Researcher: The target is the aromatic-ring-hydroxylating dioxygenase beta subunit from Immundisolibacter.

Target sequence: MSPEQALTTGSALLYRQGRLLDERRWQEWLDLFTEDCEYWVPAWLSEQRQTEDPDTQVSLIYYDLRSRLADRVWRVQSGTSVASDPMPRTCHAITNIQVDEAGDDAIRLFAAFRVDYHWRAQSQAYFGHYQHTLRRDGADWRITRQKISVLNDYIPTLLDFYLV

Starting nanobody, numbered sequentially along the chain: QVKLQQSGGGLVQPGGSLRLSCAASESISDNDDMGWYRQAPGNQRELVATIFGSDGTYYADSVKGRFTISRDNAKNTVYLQMNNLEPGDTAVYYCNLFRYLSSGAIMRYWGQGTQVTVSS

Predicted starting complex, target first:
Amino acid sequence: MSPEQALTTGSALLYRQGRLLDERRWQEWLDLFTEDCEYWVPAWLSEQRQTEDPDTQVSLIYYDLRSRLADRVWRVQSGTSVASDPMPRTCHAITNIQVDEAGDDAIRLFAAFRVDYHWRAQSQAYFGHYQHTLRRDGADWRITRQKISVLNDYIPTLLDFYLV
Amino acid sequence: QVKLQQSGGGLVQPGGSLRLSCAASESISDNDDMGWYRQAPGNQRELVATIFGSDGTYYADSVKGRFTISRDNAKNTVYLQMNNLEPGDTAVYYCNLFRYLSSGAIMRYWGQGTQVTVSS
């Protein structure tokens, strides 16, 4: 597939992901992922260095299976999470989408993101970069890897999948 | 630092059964997930089964219907009952803990590994 086709496909998926999260369309969001997906927000170990090994180093978020994401979604829906009472209002802004690699069965993407959110009468934001790997699934493309580098990781309190 | 102590395993004939156990050195919270991964020689480590803090479960397609994961929170222990074992189940099995820290961050802990060999 051409870089231009990969950019069109990748951009549509990333924009859909952001909208699904903002509209709290959790099952449609989960359906974007492969079952064996990796969803990873590394921690900052120093000013210059993030987590490199999620097996032995701390991560802000790490899931190596779509079913783990689904369990986390279930917890949010059931009201057992502090963050879900009440749910923050969010706005995902995804920009600067670039194709790092394009193949017939895999696409790698870079993007910038900013998520503004309003929770308990205060507004805050997270910002950083996405790295996505998409895998072809018949006529569809699904996320098999999403790495999310949060550049302001010291903003206090709430961090979960719907804020990044 | 959480330590995971595994027990069980060994050599069994096809069609046989084994039960794996994994005891954590600290209390397991309602947020923590525990489970097993396995790695055969020359292969990548794969997830076999997980029991979530919510008590939901996941099984890889290759073991569904044959393996059952369970836990005893009073003993901080997770169990994997493995029935109708096949030669393809031969691997080193690793217990794993997904611990949610108070900050919300995730730290993973691994057991030492237990060999399971299915052969006549």

Modeller: All structures and binding effects here are computed predictions, not experimental findings.

Researcher: What does Met107Arg do in the binder's CDR3?

Modeller: It is predicted to impair binding, so Met107 stays. The methionine lies against target loop residues Thr56, Gln57 and Val58, whereas arginine hydrogen-bonds to the Thr56 backbone. In this setting, the bond probably returns less than the lost packing provides.

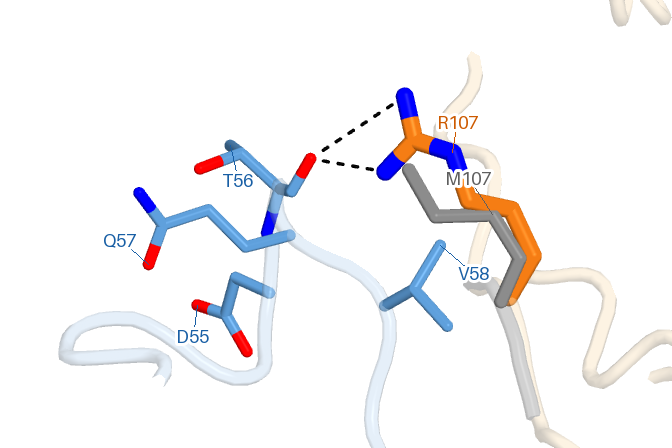
Met107Arg, with the old side chain gray, the new one orange, and target Asp55, Thr56, Gln57 and Val58 blue. Each close-up shows one of several predicted models, with close polar atoms joined by dashes; the text goes by what most predictions agree on, which may be fewer bonds.

Researcher: And Asn31Ile/Ser103Gly, in CDR1 and CDR3?

Modeller: The pair is expected to enhance affinity and is carried forward. Hydrogen bonds to target Arg75 from binder Asn31 and the Asp30 backbone disappear, and Ile31 only grazes that arginine. Gly103 brushes target Pro156 and Thr157, where serine has no steady contact. These contacts don't explain the gain, and neither mutation can be credited alone.

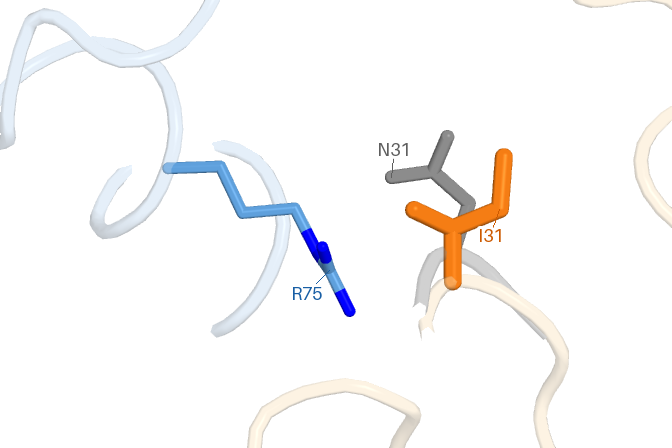
Asn31Ile beside target Arg75.

Researcher: How does Phe52Met in CDR2 fare?

Modeller: It is predicted to stabilize the complex and joins the best design so far. Both side chains rest on target helix residues Ser67, Arg68 and Asp71, but with methionine, binder Ser54 gains a backbone hydrogen bond to Asp71. A flexible chain may let the loop settle better against the helix.

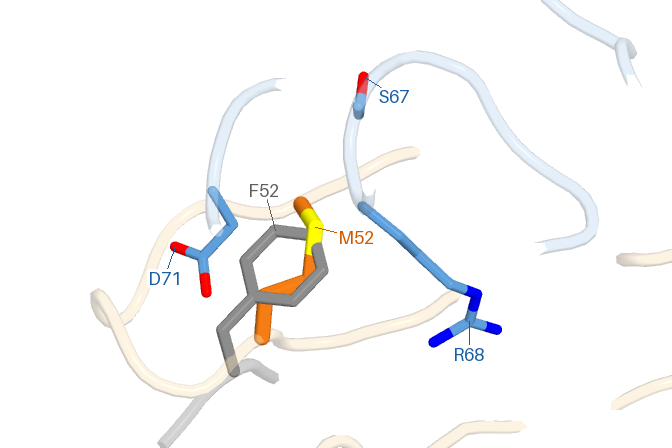
Phe52Met against target Ser67, Arg68 and Asp71.

Researcher: What about Met52Tyr at the same position?

Modeller: That is expected to reduce affinity, so methionine remains. Tyrosine covers the same residues and adds hydrogen bonds to target Ser67 and the Arg68 backbone. However, the binder loses Thr50's packing on Arg68, Ser54's backbone bond to Asp71 and Tyr100's bond to target Tyr63. Both rings trail methionine, suggesting that rigid bulk fits less well here.

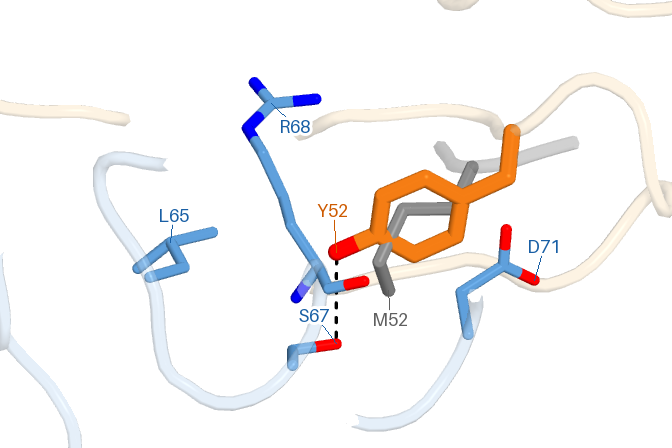
Met52Tyr with target Leu65, Ser67, Arg68 and Asp71.

Researcher: What happens with Ala105Tyr in CDR3?

Modeller: It is expected to hurt and is dropped. Alanine only skims target Val58, Ser59 and Leu60, while tyrosine presses against Val58, Leu60 and Pro156. Binder Ile106 loses its packing on target Tyr62, so the ring may gain contact at its neighbour's expense.

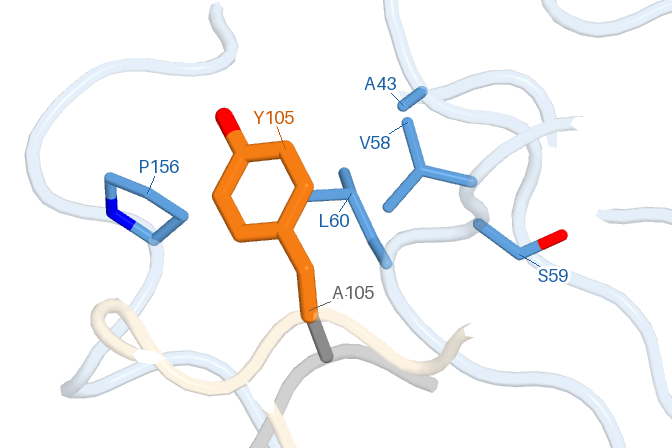
Ala105Tyr near target Val58, Ser59, Leu60 and Pro156.

Researcher: And Ile31Arg/Phe98Pro/Tyr100Val/Arg108Tyr, across CDR1 and CDR3?

Modeller: This design is predicted to impair binding severely and is set aside. In the best design so far, Ile31 meets target Arg75, Phe98 rests on Tyr62 and Arg68, Tyr100 bonds to Tyr63, and Arg108 forms salt bridges with Asp55 and Asp64. The variant cannot be placed reliably, so lost aromatic packing and charge pairing are only plausible causes.

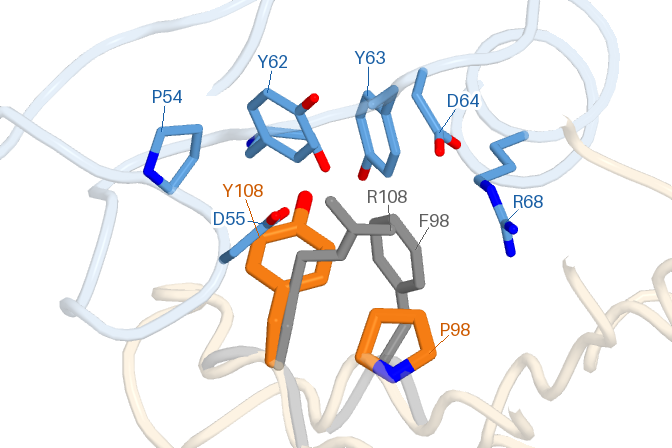
Arg108Tyr and Phe98Pro laid onto the earlier design's pose, near target Asp55, Tyr62, Asp64 and Arg68.

Researcher: What of Thr50Asp/Gly53Tyr/Ser54Lys/Gly103Tyr, in CDR2 and CDR3?

Modeller: It is expected to reduce affinity sharply, and none of it is kept. Beforehand, Thr50 hydrogen-bonds to target Arg68 and Ser54 to Asp71, while both glycines lightly touch the target. No trustworthy pose emerges afterwards. Large side chains may crowd these small sites, but no single mutation can be blamed.

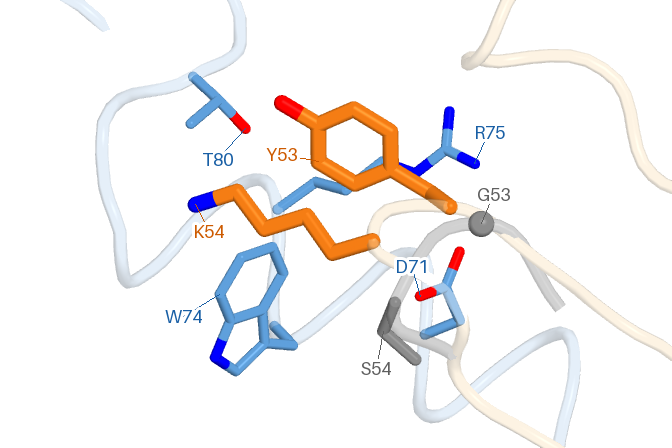
Gly53Tyr and Ser54Lys with target Asp71, Trp74, Arg75 and Thr80.

Researcher: What is the prediction for Leu101Phe in CDR3?

Modeller: It is predicted to destabilize the complex, so leucine stays. Leucine's faint contact with target Val58 gives way to no steady contact, and binder Tyr100 loses its hydrogen bond to target Tyr63. The ring perhaps shifts the loop without offering anything in return.

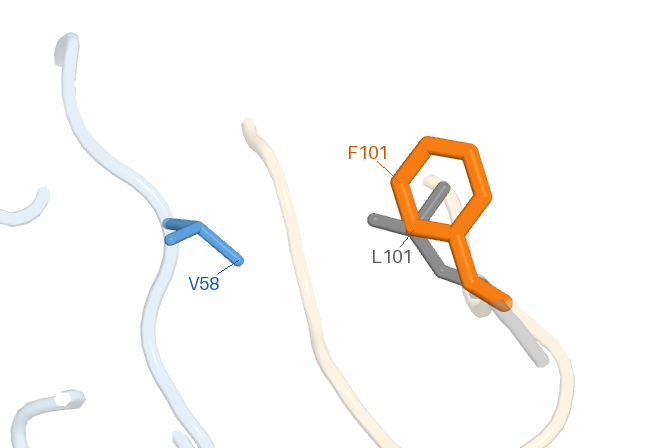
Leu101Phe near target Val58.

Researcher: And Phe98Trp/Tyr100Asp/Ile106Arg/Met107Trp, all in CDR3?

Modeller: Together they are expected to hurt greatly and are discarded. The original residues cover much of the target stretch from Thr56 to Tyr63, with Ile106 pairing backbone to backbone with Ser59. The new arrangement is too uncertain to read, though added bulk and charge could disrupt the fit along this strand.

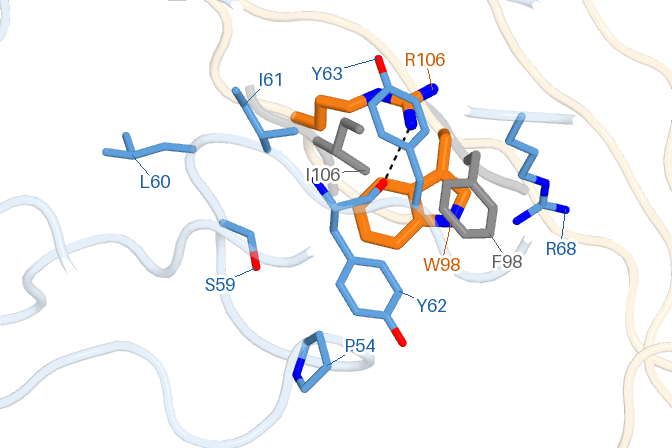
Ile106Arg and Phe98Trp with target Ser59, Ile61, Tyr62, Tyr63 and Arg68.

Researcher: How about Ile106Leu/Met107Leu in the same loop?

Modeller: The pair is predicted to destabilize the complex markedly and is not kept. Leu106 still touches target Tyr62 but loses Ile61, Tyr63 and the Ser59 backbone bond, while Leu107 lets go of Thr56 through Val58. Salt bridges from binder Arg45 to target Asp55 and from Arg108 to Asp64 also vanish. Hydrophobicity is preserved, so side-chain shape probably matters here.

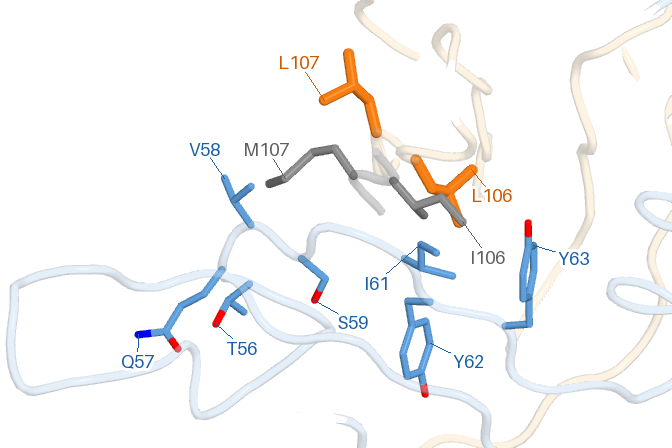
Ile106Leu/Met107Leu along target Thr56 through Ser59 and Ile61 through Tyr63.

Researcher: What comes of Gly53Leu/Ser54Pro/Tyr58Leu/Arg108Pro, in CDR2 and CDR3?

Modeller: These are expected to reduce affinity greatly, leaving the best design so far unchanged. They replace Ser54, which bonds to target Asp71, Tyr58, which lies on Glu35 and Leu65, and Arg108, which pairs with Asp55 and Asp64. There is no dependable pose, but proline has neither a backbone NH nor a charge, which may contribute.

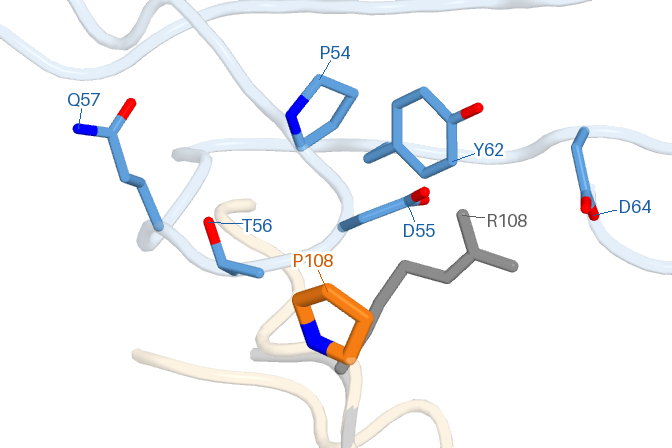
Arg108Pro laid onto the earlier design's pose, near target Asp55, Tyr62 and Asp64.

Researcher: And Ile31Ala/Tyr100His, in CDR1 and CDR3?

Modeller: This combination is predicted to impair binding and is dropped. Ala31 gives up isoleucine's packing and backbone bond with target Arg75, and His100 scarcely reaches target Tyr63, which tyrosine both bonds to and rests on. Binder Thr50 also loses target Arg68. New backbone bonds from binder Gly103 and Gly104 apparently fail to compensate.

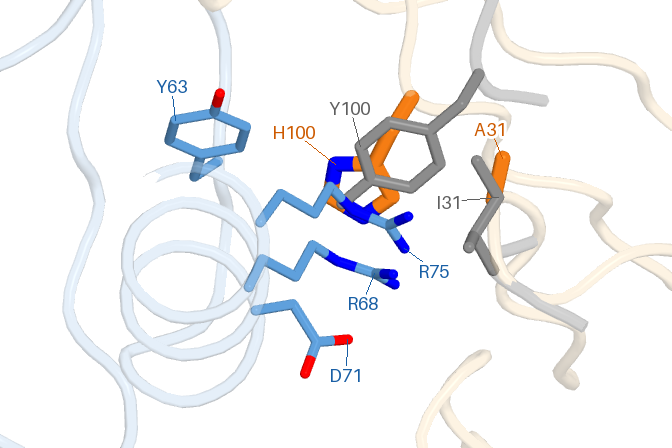
Tyr100His and Ile31Ala near target Tyr63, Arg68, Asp71 and Arg75, with the old binder laid onto the new pose.

Researcher: What does Phe98His do in CDR3?

Modeller: Predicted binding is about unchanged, and phenylalanine stays. Histidine keeps the packing on target Tyr62 and Arg68 and adds a hydrogen bond to the Tyr62 backbone. Meanwhile, binder Thr50 and Tyr100 lose their bonds to target Arg68 and Tyr63, so gains and losses may cancel.

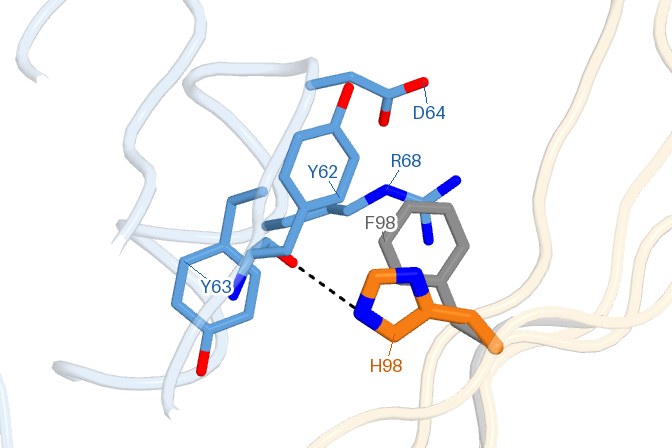
Phe98His with target Tyr62, Tyr63, Asp64 and Arg68.

Researcher: And Gly104Glu, further along that loop?

Modeller: It is expected to hurt, so glycine remains. Where glycine just brushes target Leu60, glutamate forms a salt bridge with Arg72 but also sits against the negative Asp160. Binder Ile31 loses its backbone bond to target Arg75. Repulsion or reduced loop flexibility may outweigh the new bridge.

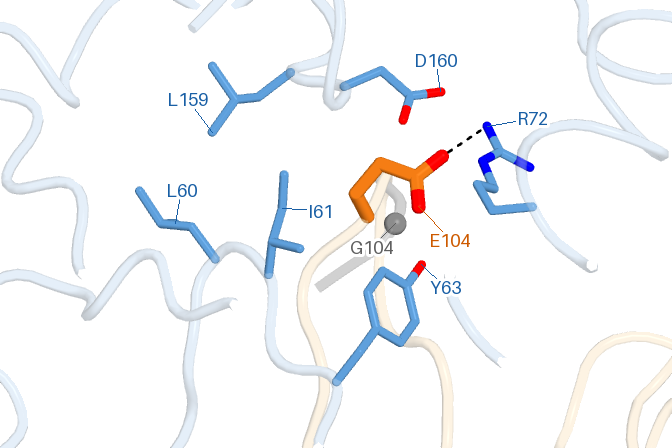
Gly104Glu among target Leu60, Arg72 and Asp160.

Researcher: What about Gly56Ser/Phe98Asn/Ile106Gln/Met107Arg, in CDR2 and CDR3?

Modeller: This is predicted to improve binding and becomes the best design so far. Gln106 keeps the backbone bond to target Ser59 and the packing on Ile61 and Tyr63, trading packing on Tyr62 for a hydrogen bond to its backbone. Binder Leu101 now settles on target Val58. Ser56 gains a glancing contact with target Asp71, while Asn98 and Arg107 touch only lightly where their predecessors pack. Glutamine's amide may suit the strand's backbone, but no design isolates it. Met107Arg is unfavorable alone in the starting design, so here it may be either offset or better accommodated.

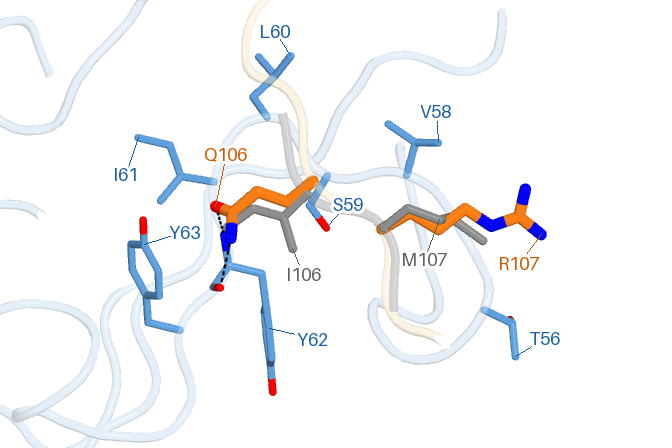
Ile106Gln and Met107Arg along target Thr56 and Val58 through Tyr63.

Researcher: How does Ser54Asp in CDR2 fare?

Modeller: It is predicted to destabilize the complex severely, so serine stays. Both hydrogen bonds to target Asp71 and the packing on Trp74 disappear, as does binder Arg45's salt bridge to target Asp55. Replacing a hydrogen-bond donor with a negative charge beside Asp71 probably turns attraction into repulsion.

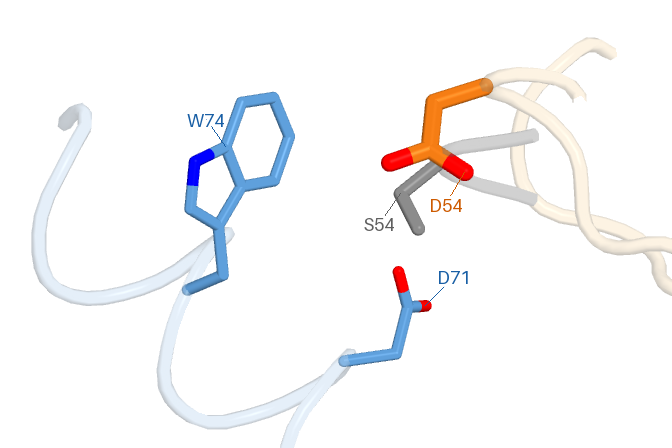
Ser54Asp beside target Asp71 and Trp74.

Researcher: Which design is best overall?

Modeller: The one carrying Asn31Ile/Phe52Met/Gly56Ser/Phe98Asn/Ser103Gly/Ile106Gln/Met107Arg, a set expected to enhance affinity greatly over the start.

Final sequence: QVKLQQSGGGLVQPGGSLRLSCAASESISDIDDMGWYRQAPGNQRELVATIMGSDSTYYADSVKGRFTISRDNAKNTVYLQMNNLEPGDTAVYYCNLNRYLSGGAQRRYWGQGTQVTVSS

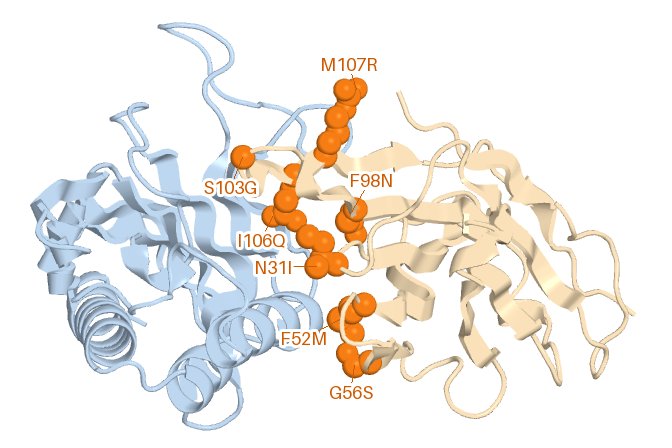
The whole final complex, with the target pale blue, the binder pale orange and side chains that differ from the start as orange spheres.

Researcher: So what does this target want from a binder?

Modeller: Along the target helix, the predictions favor flexible Met52 over an aromatic ring, and a small hydrogen-bond donor, Ser54, facing target Asp71. Target Arg68 is met by the binder's acidic Asp33 and the hydroxyls of Tyr37 and Thr50, while Ile31 and Tyr100 lie against target Arg75.

Along the target strand, they favor a residue at binder position 106, isoleucine or glutamine here, that preserves backbone pairing with Ser59 and packing on Ile61 and Tyr63. Binder Tyr100 adds a hydrogen bond to Tyr63. The acidic target loops take positive partners, Arg108 for Asp55 and Asp64, and Arg45 for Asp55. Binder Leu47 and Tyr58 cover target Leu65, and Trp110 rests on Asp55. Many of these roles are inferred from contacts rather than single mutations.

The predictions argue against acidic residues beside target Asp71 or Asp160, aromatic bulk at binder positions 101 and 105, and paired leucines at 106 and 107. They also suggest judging each new contact by what it displaces elsewhere in the interface.